# Sequential mutations in an 86-residue minibinder against a Klebsiella transposase

Target, a transposase from Klebsiella (the sequence may be one domain of it): MKHNDFKRLVMQEMANGAVRFKVVCIDKEISLCWTNAQGFLCNSILYTVKRSRMSQCERRRLQMYRLWLKNEIP

Starting design, the first incumbent: SSLSRRERQRLIAEALDDADDAYRNGSPPPLSREEMLESARRDLARLRAGELSEDEIEELAGGPDPDAREEAAAFLQEVIDGLEAQ

The structures and binding effects reported here are plausible, but all are computed predictions, not measurements.

## Round 1: P28L

P28L is flagged down for predicted affinity, so the incumbent stays as it is. Pro28 lies in the loop before helix 3 of the binder and packs against the target's Arg59. The model does not place Leu28 with confidence, so its new contacts cannot be read. Leucine is also nonpolar, so a loss of greasy character does not explain the result, and the old contact alone leaves the cause open.

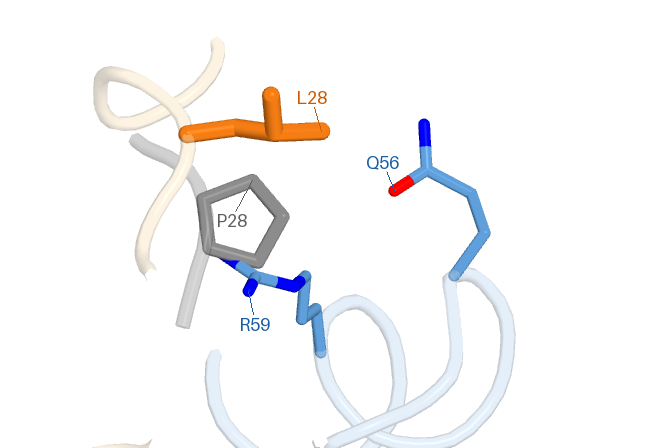
Close-up of P28L, with the old side chain in gray, the new one in orange and the target's Gln56 and Arg59 in blue. Only one of the repeated predictions is pictured each time, with dashes for its possible hydrogen bonds; the text counts only contacts that most of the models share.

## Round 2: D43S

Against the target, the D43S variant is predicted to perform worse than the incumbent, which is kept. Asp43, on helix 3 of the binder, forms a salt bridge with the target's Arg60. Serine is polar but uncharged, so it cannot replace that ionic pairing, which is a likely reason for the drop. The position of Ser43 itself is not confidently modelled.

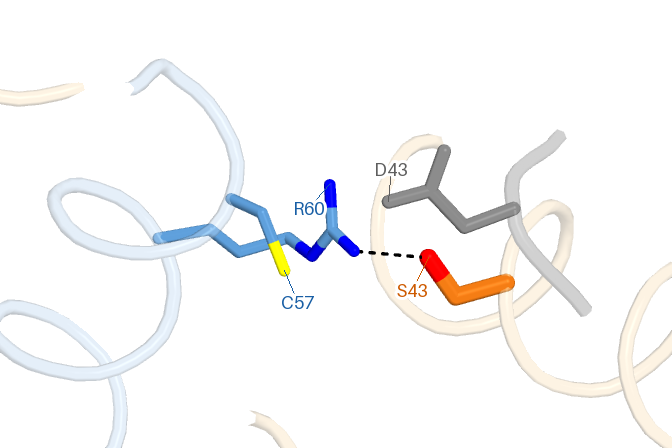
Close-up of D43S, with the target's Cys57 and Arg60.

## Round 3: E58R

E58R probably impairs binding, according to the prediction, and the incumbent is unchanged. Glu58, on helix 4 of the binder, forms a salt bridge with the target's Lys50. Arginine reverses the charge and would set positive against positive, which plausibly accounts for the loss. The model gives no reliable placement for Arg58, so any repulsion is inferred rather than seen.

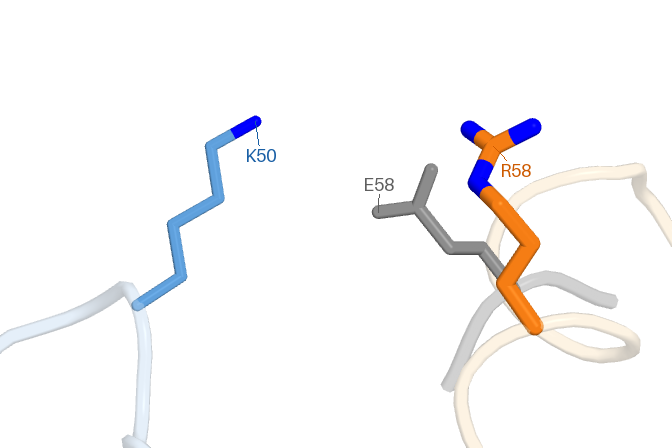
Close-up of E58R, with the target's Lys50.

## Round 4: S27G

The predicted effect of S27G on binding, judged against the incumbent, is neutral, and the mutation is not carried forward. Ser27 is a loop residue of the binder with no lasting contact to the target, and Gly27 has none either. That fits the flat result. Elsewhere, the backbone hydrogen bond from the binder's Pro29 to the target's Arg59 disappears, as does Glu78's packing on Lys7, without a visible cost.

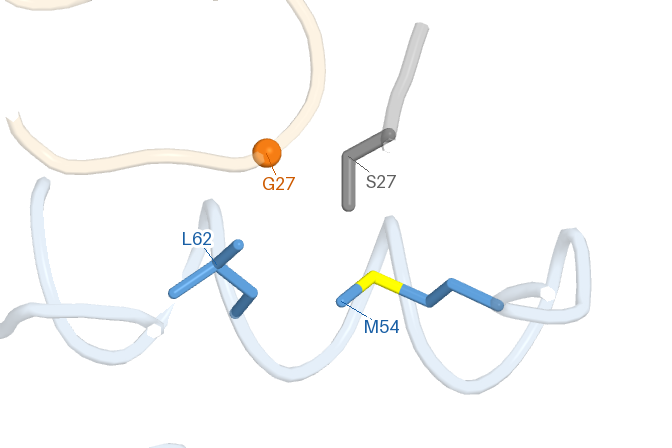
Close-up of S27G, with the target's Met54 and Leu62.

## Round 5: L31Y + G63Y

The pair L31Y + G63Y is flagged down for predicted affinity, and the incumbent remains. Both positions are in binder loops. Leu31 packs on the target's Gln63, while Gly63 only grazes Tyr47. Each mutation brings in a large aromatic ring, and crowding is possible, but neither tyrosine is confidently placed. Because the mutations are made together, this round cannot say which one does the harm.

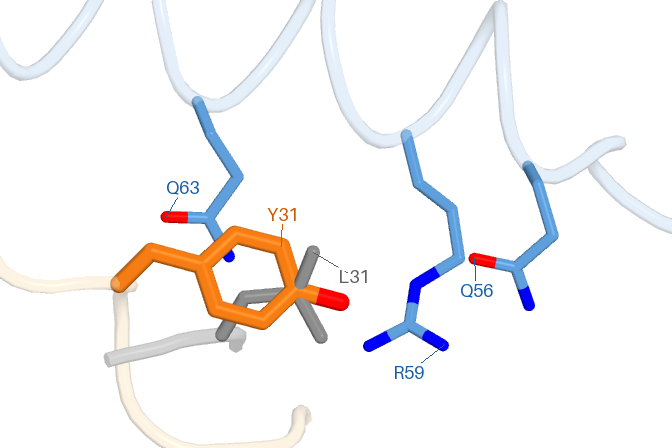
Close-up of L31Y, with the target's Gln56, Arg59 and Gln63.

## Round 6: E58K

Against the target, the E58K variant is predicted to perform worse than the incumbent, which again stays. The residue replaced is the same helix 4 glutamate, paired with the target's Lys50. Lysine, like the arginine of round 3, puts a positive charge where a negative one was. Like charges facing each other would explain both results, though Lys58 has no dependable modelled position.

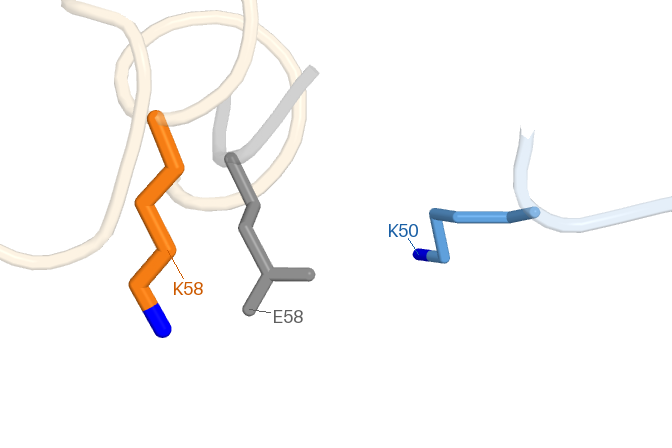
Close-up of E58K, with the target's Lys50.

## Round 7: A40S

A40S probably improves binding, and by a large margin in the prediction, so it joins the incumbent. Ala40, on helix 3 of the binder, makes only slight contact with the target's Arg60. Ser40 forms a hydrogen bond to it, and the added hydroxyl group is a reasonable explanation for the gain.

Nearby contacts also shift. Leu31 now packs on Gln56 and Arg60 as well, and its backbone hydrogen-bonds to Gln63. In exchange, Ser39 stops packing on Arg60, Glu59 stops packing on the target's Glu58, and Ala61 loses its backbone hydrogen bond to Arg61.

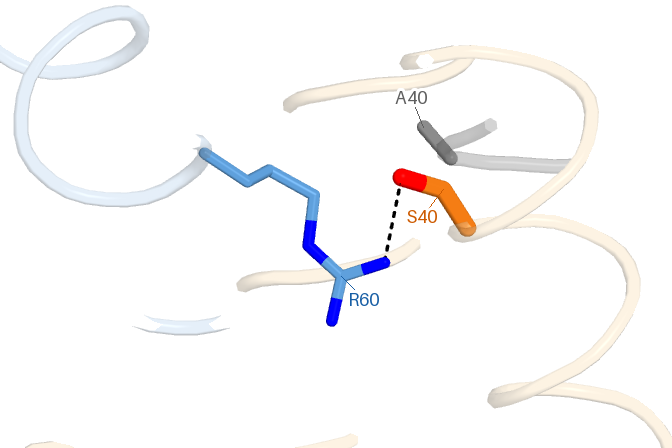
Close-up of A40S, with the target's Arg60.

## Round 8: P29G + M36S

The predicted effect of P29G + M36S on binding, judged against the incumbent, is a large reduction, and neither mutation is kept. Pro29, in the loop before helix 3, gives a backbone hydrogen bond to the target's Arg59. Met36, on helix 3, packs on Gln63. Serine is smaller and more polar than methionine, so lost packing may contribute, but the variant's interface is not confidently modelled and the two mutations cannot be separated.

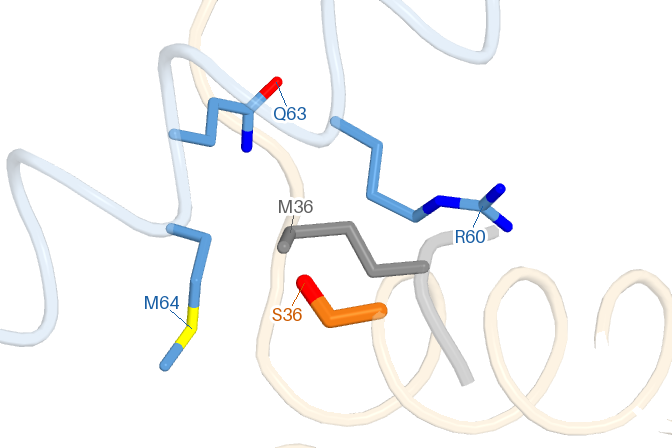
Close-up of M36S, laid onto the earlier design's pose, with the target's Arg60, Gln63 and Met64.

## Round 9: L31V

L31V is flagged sharply down for predicted affinity, and the incumbent holds. Since A40S entered, Leu31 packs on the target's Gln56, Arg59, Arg60 and Gln63, and its backbone hydrogen-bonds to Gln63. Valine is still nonpolar but has a shorter side chain, so it probably fills this site less well. Val31's own contacts remain unclear in the model.

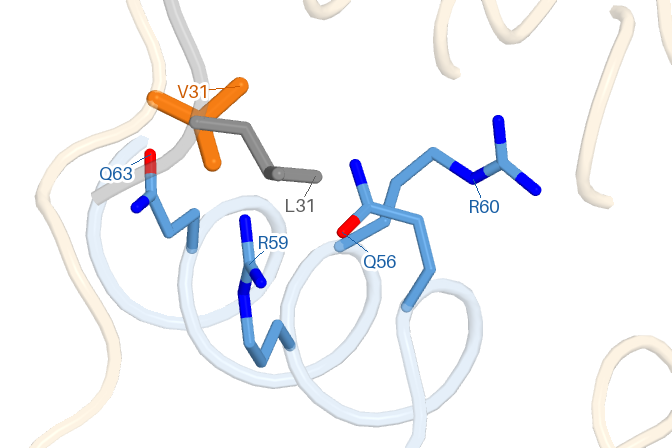
Close-up of L31V, with the target's Gln56, Arg59, Arg60 and Gln63.

## Round 10: E71A

Against the target, the E71A variant is predicted to perform worse than the incumbent, which is retained. Glu71, on helix 5 of the binder, packs on the target's Lys2, and its side chain hydrogen-bonds to the backbone of His3. Ala71 keeps no steady contact. Alanine has neither the charge nor the hydrogen-bonding group, which probably explains the loss.

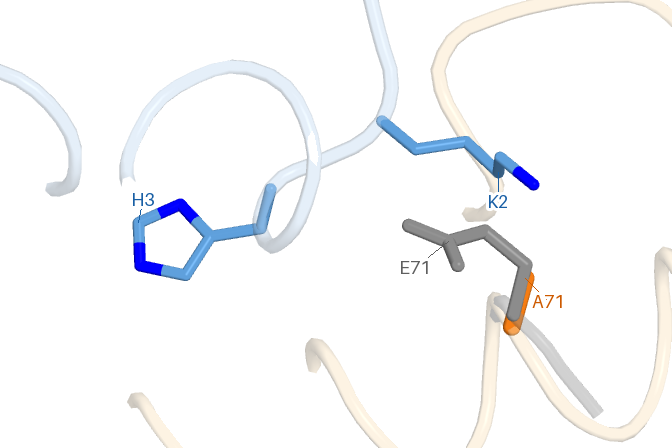
Close-up of E71A, with the target's Lys2 and His3.

## Round 11: S1G + L31F

S1G + L31F probably impairs binding, so neither mutation is carried forward. Ser1, at the start of the binder, hydrogen-bonds to the target's Asp27. Gly1 has no side chain to do so and makes only light contact with Asp27 and Glu29. Phe31 keeps the packing on Gln56, Arg59 and Arg60 and the backbone hydrogen bond to Gln63, but no longer packs on Gln63. Either loss could matter, and the round does not divide them.

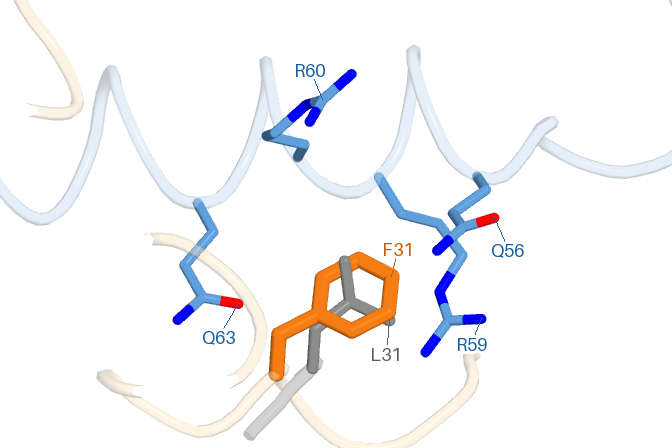
Close-up of L31F, with the target's Gln56, Arg59, Arg60 and Gln63.

## Round 12: Y23Q + V79I

The predicted effect of Y23Q + V79I on binding, judged against the incumbent, is a large improvement, and both mutations are adopted. Residue 23, on helix 2, has no steady target contact as either tyrosine or glutamine. On helix 5, Val79 packs on the target's Met64, and the larger Ile79 reaches Arg60 too. That extra nonpolar surface is a plausible source of the gain, but Y23Q is not tested alone.

Elsewhere, Met36 gains packing on Arg60, and Glu78 gains packing and a hydrogen bond to Trp68. Leu31 loses its packing on Gln63, and Ser39 its hydrogen bonds to Arg60.

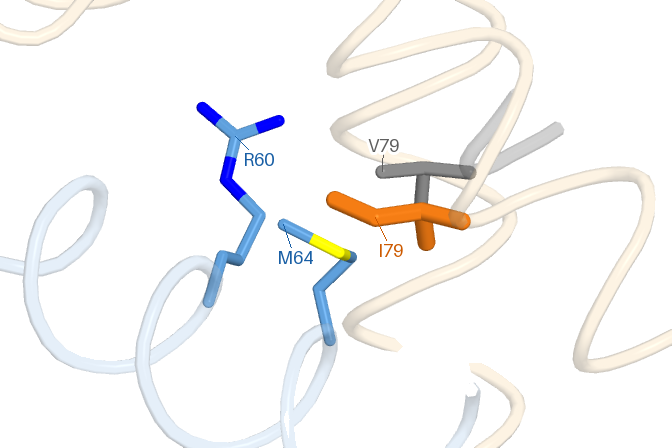
Close-up of V79I, with the target's Arg60 and Met64.

## Round 13: L11Y + G62T

L11Y + G62T is flagged sharply down for predicted affinity, and the incumbent stands. On helix 1, Tyr11 packs on the target's Ile26 just as Leu11 does. In the loop after helix 4, Gly62 brushes Tyr47 and Arg61, and Thr62 packs on both. These local contacts do not explain the drop. Farther away, Glu71 loses its hydrogen bond to the backbone of His3, Phe75 its packing on Arg60, and Glu78 its packing on Met64, while Leu31 and Ser39 regain contacts. The cause stays open.

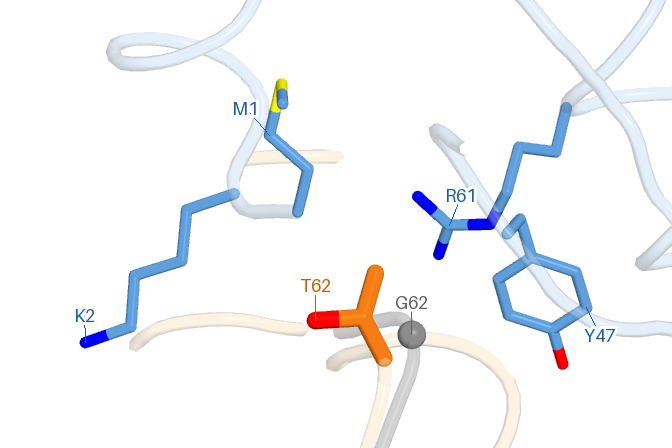
Close-up of G62T, with the target's Met1, Lys2, Tyr47 and Arg61.

## Round 14: I12M

Against the target, the I12M variant is predicted to perform on par with the incumbent, and the mutation is not adopted. Ile12, on helix 1 of the binder, packs on the target's Ile26 and Cys33. Met12 keeps both and adds Asn43. Both side chains are nonpolar and fairly large, which fits the neutral outcome. New contacts elsewhere, a salt bridge from Arg8 to Asp27 and packing of Leu31 on Gln63, bring no predicted gain.

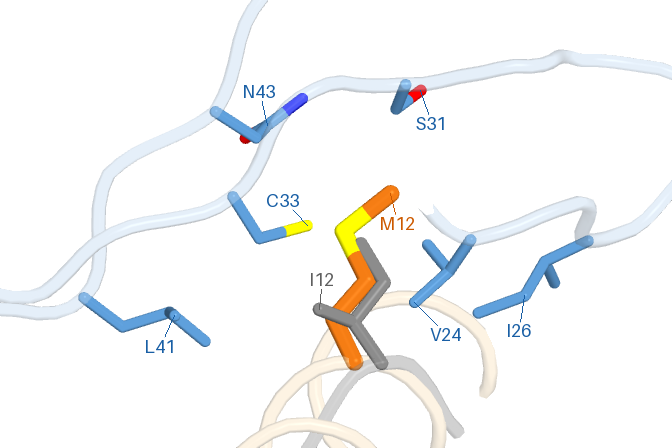
Close-up of I12M, with the target's Val24, Ile26, Ser31, Cys33, Leu41 and Asn43.

## Round 15: L3I + D43E

L3I + D43E probably impairs binding, with a large predicted loss, and the incumbent is kept. Leu3, in the binder's first loop, packs on the target's Asp27, and Asp43 pairs with Arg60. Glutamate keeps the negative charge but is longer, and isoleucine keeps the nonpolar character but is shaped differently. Neither is confidently placed, so the contacts do not show which change matters.

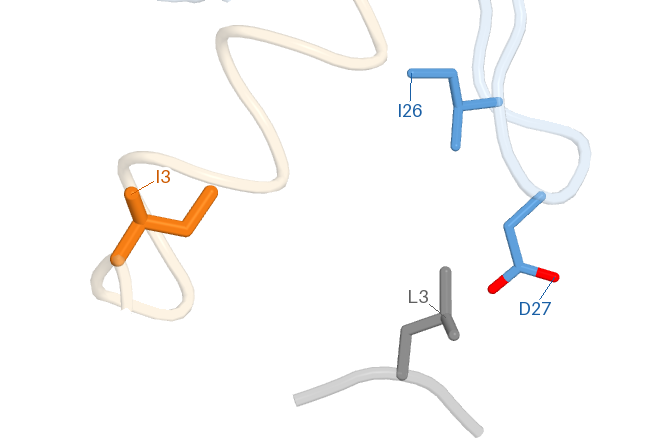
Close-up of L3I, laid onto the earlier design's pose, with the target's Ile26 and Asp27.

## Round 16: P28Q

The predicted effect of P28Q on binding, judged against the incumbent, is an improvement, and the mutation is carried forward. By this stage Pro28 has no steady target contact. Gln28 packs on the target's Arg53 and Met54, and its side chain hydrogen-bonds to the backbone of Met54. A polar side chain can make that bond where proline's and leucine's cannot, a likely reason for the gain. Glu59 also regains a backbone hydrogen bond to Arg61.

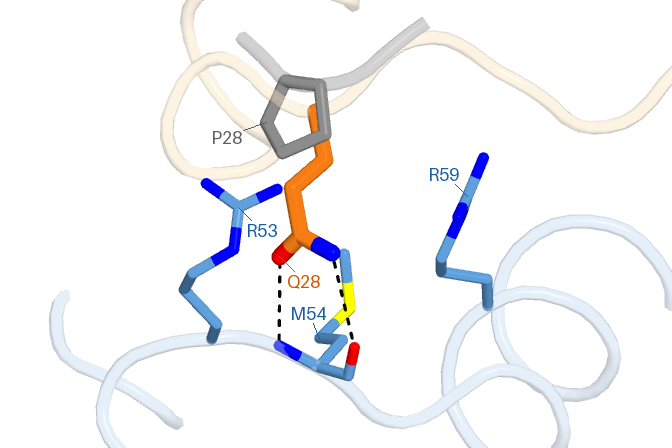
Close-up of P28Q, with the target's Arg53, Met54 and Arg59.

## The overall best design

The best design carries Y23Q, P28Q, A40S and V79I, and is predicted to bind far better than the starting design: SSLSRRERQRLIAEALDDADDAQRNGSQPPLSREEMLESSRRDLARLRAGELSEDEIEELAGGPDPDAREEAAAFLQEIIDGLEAQ

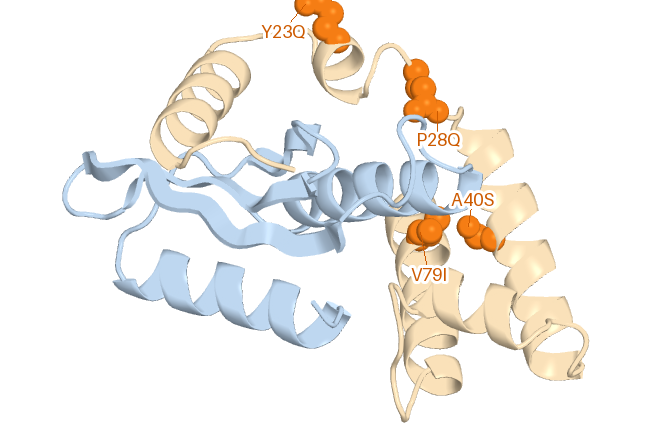
The whole final complex, with the target in pale blue, the binder in pale orange and the side chains that differ from the start as orange spheres.

## What this target wants from a binder

The predictions favor a nonpolar face on helix 1, where Leu11, Ile12 and Leu16 meet the target's Ile26, Cys33 and Leu41. Position 12 tolerates isoleucine or methionine.

Against the target's basic residues, they favor acids and hydrogen-bonding groups: Asp43 and Ser40 at Arg60, and Glu71 at Lys2 and His3. Serine at 43 is predicted to be worse, and glutamate there is doubtful, tested only alongside L3I. Positive charge at position 58 is best avoided near Lys50, although Glu58 itself holds no steady contact in the final model.

Leucine is the favored residue at 31. Valine alone is much worse, while tyrosine and phenylalanine fail only in combinations. Glutamine suits position 28 better than proline, and leucine there also does poorly. Isoleucine at 79 looks favorable, though its gain is shared with Y23Q. Position 27, away from the interface, accepts serine or glycine.

The paired losses involving positions 1, 3, 11, 29, 36, 62 and 63 advise caution, not firm rules.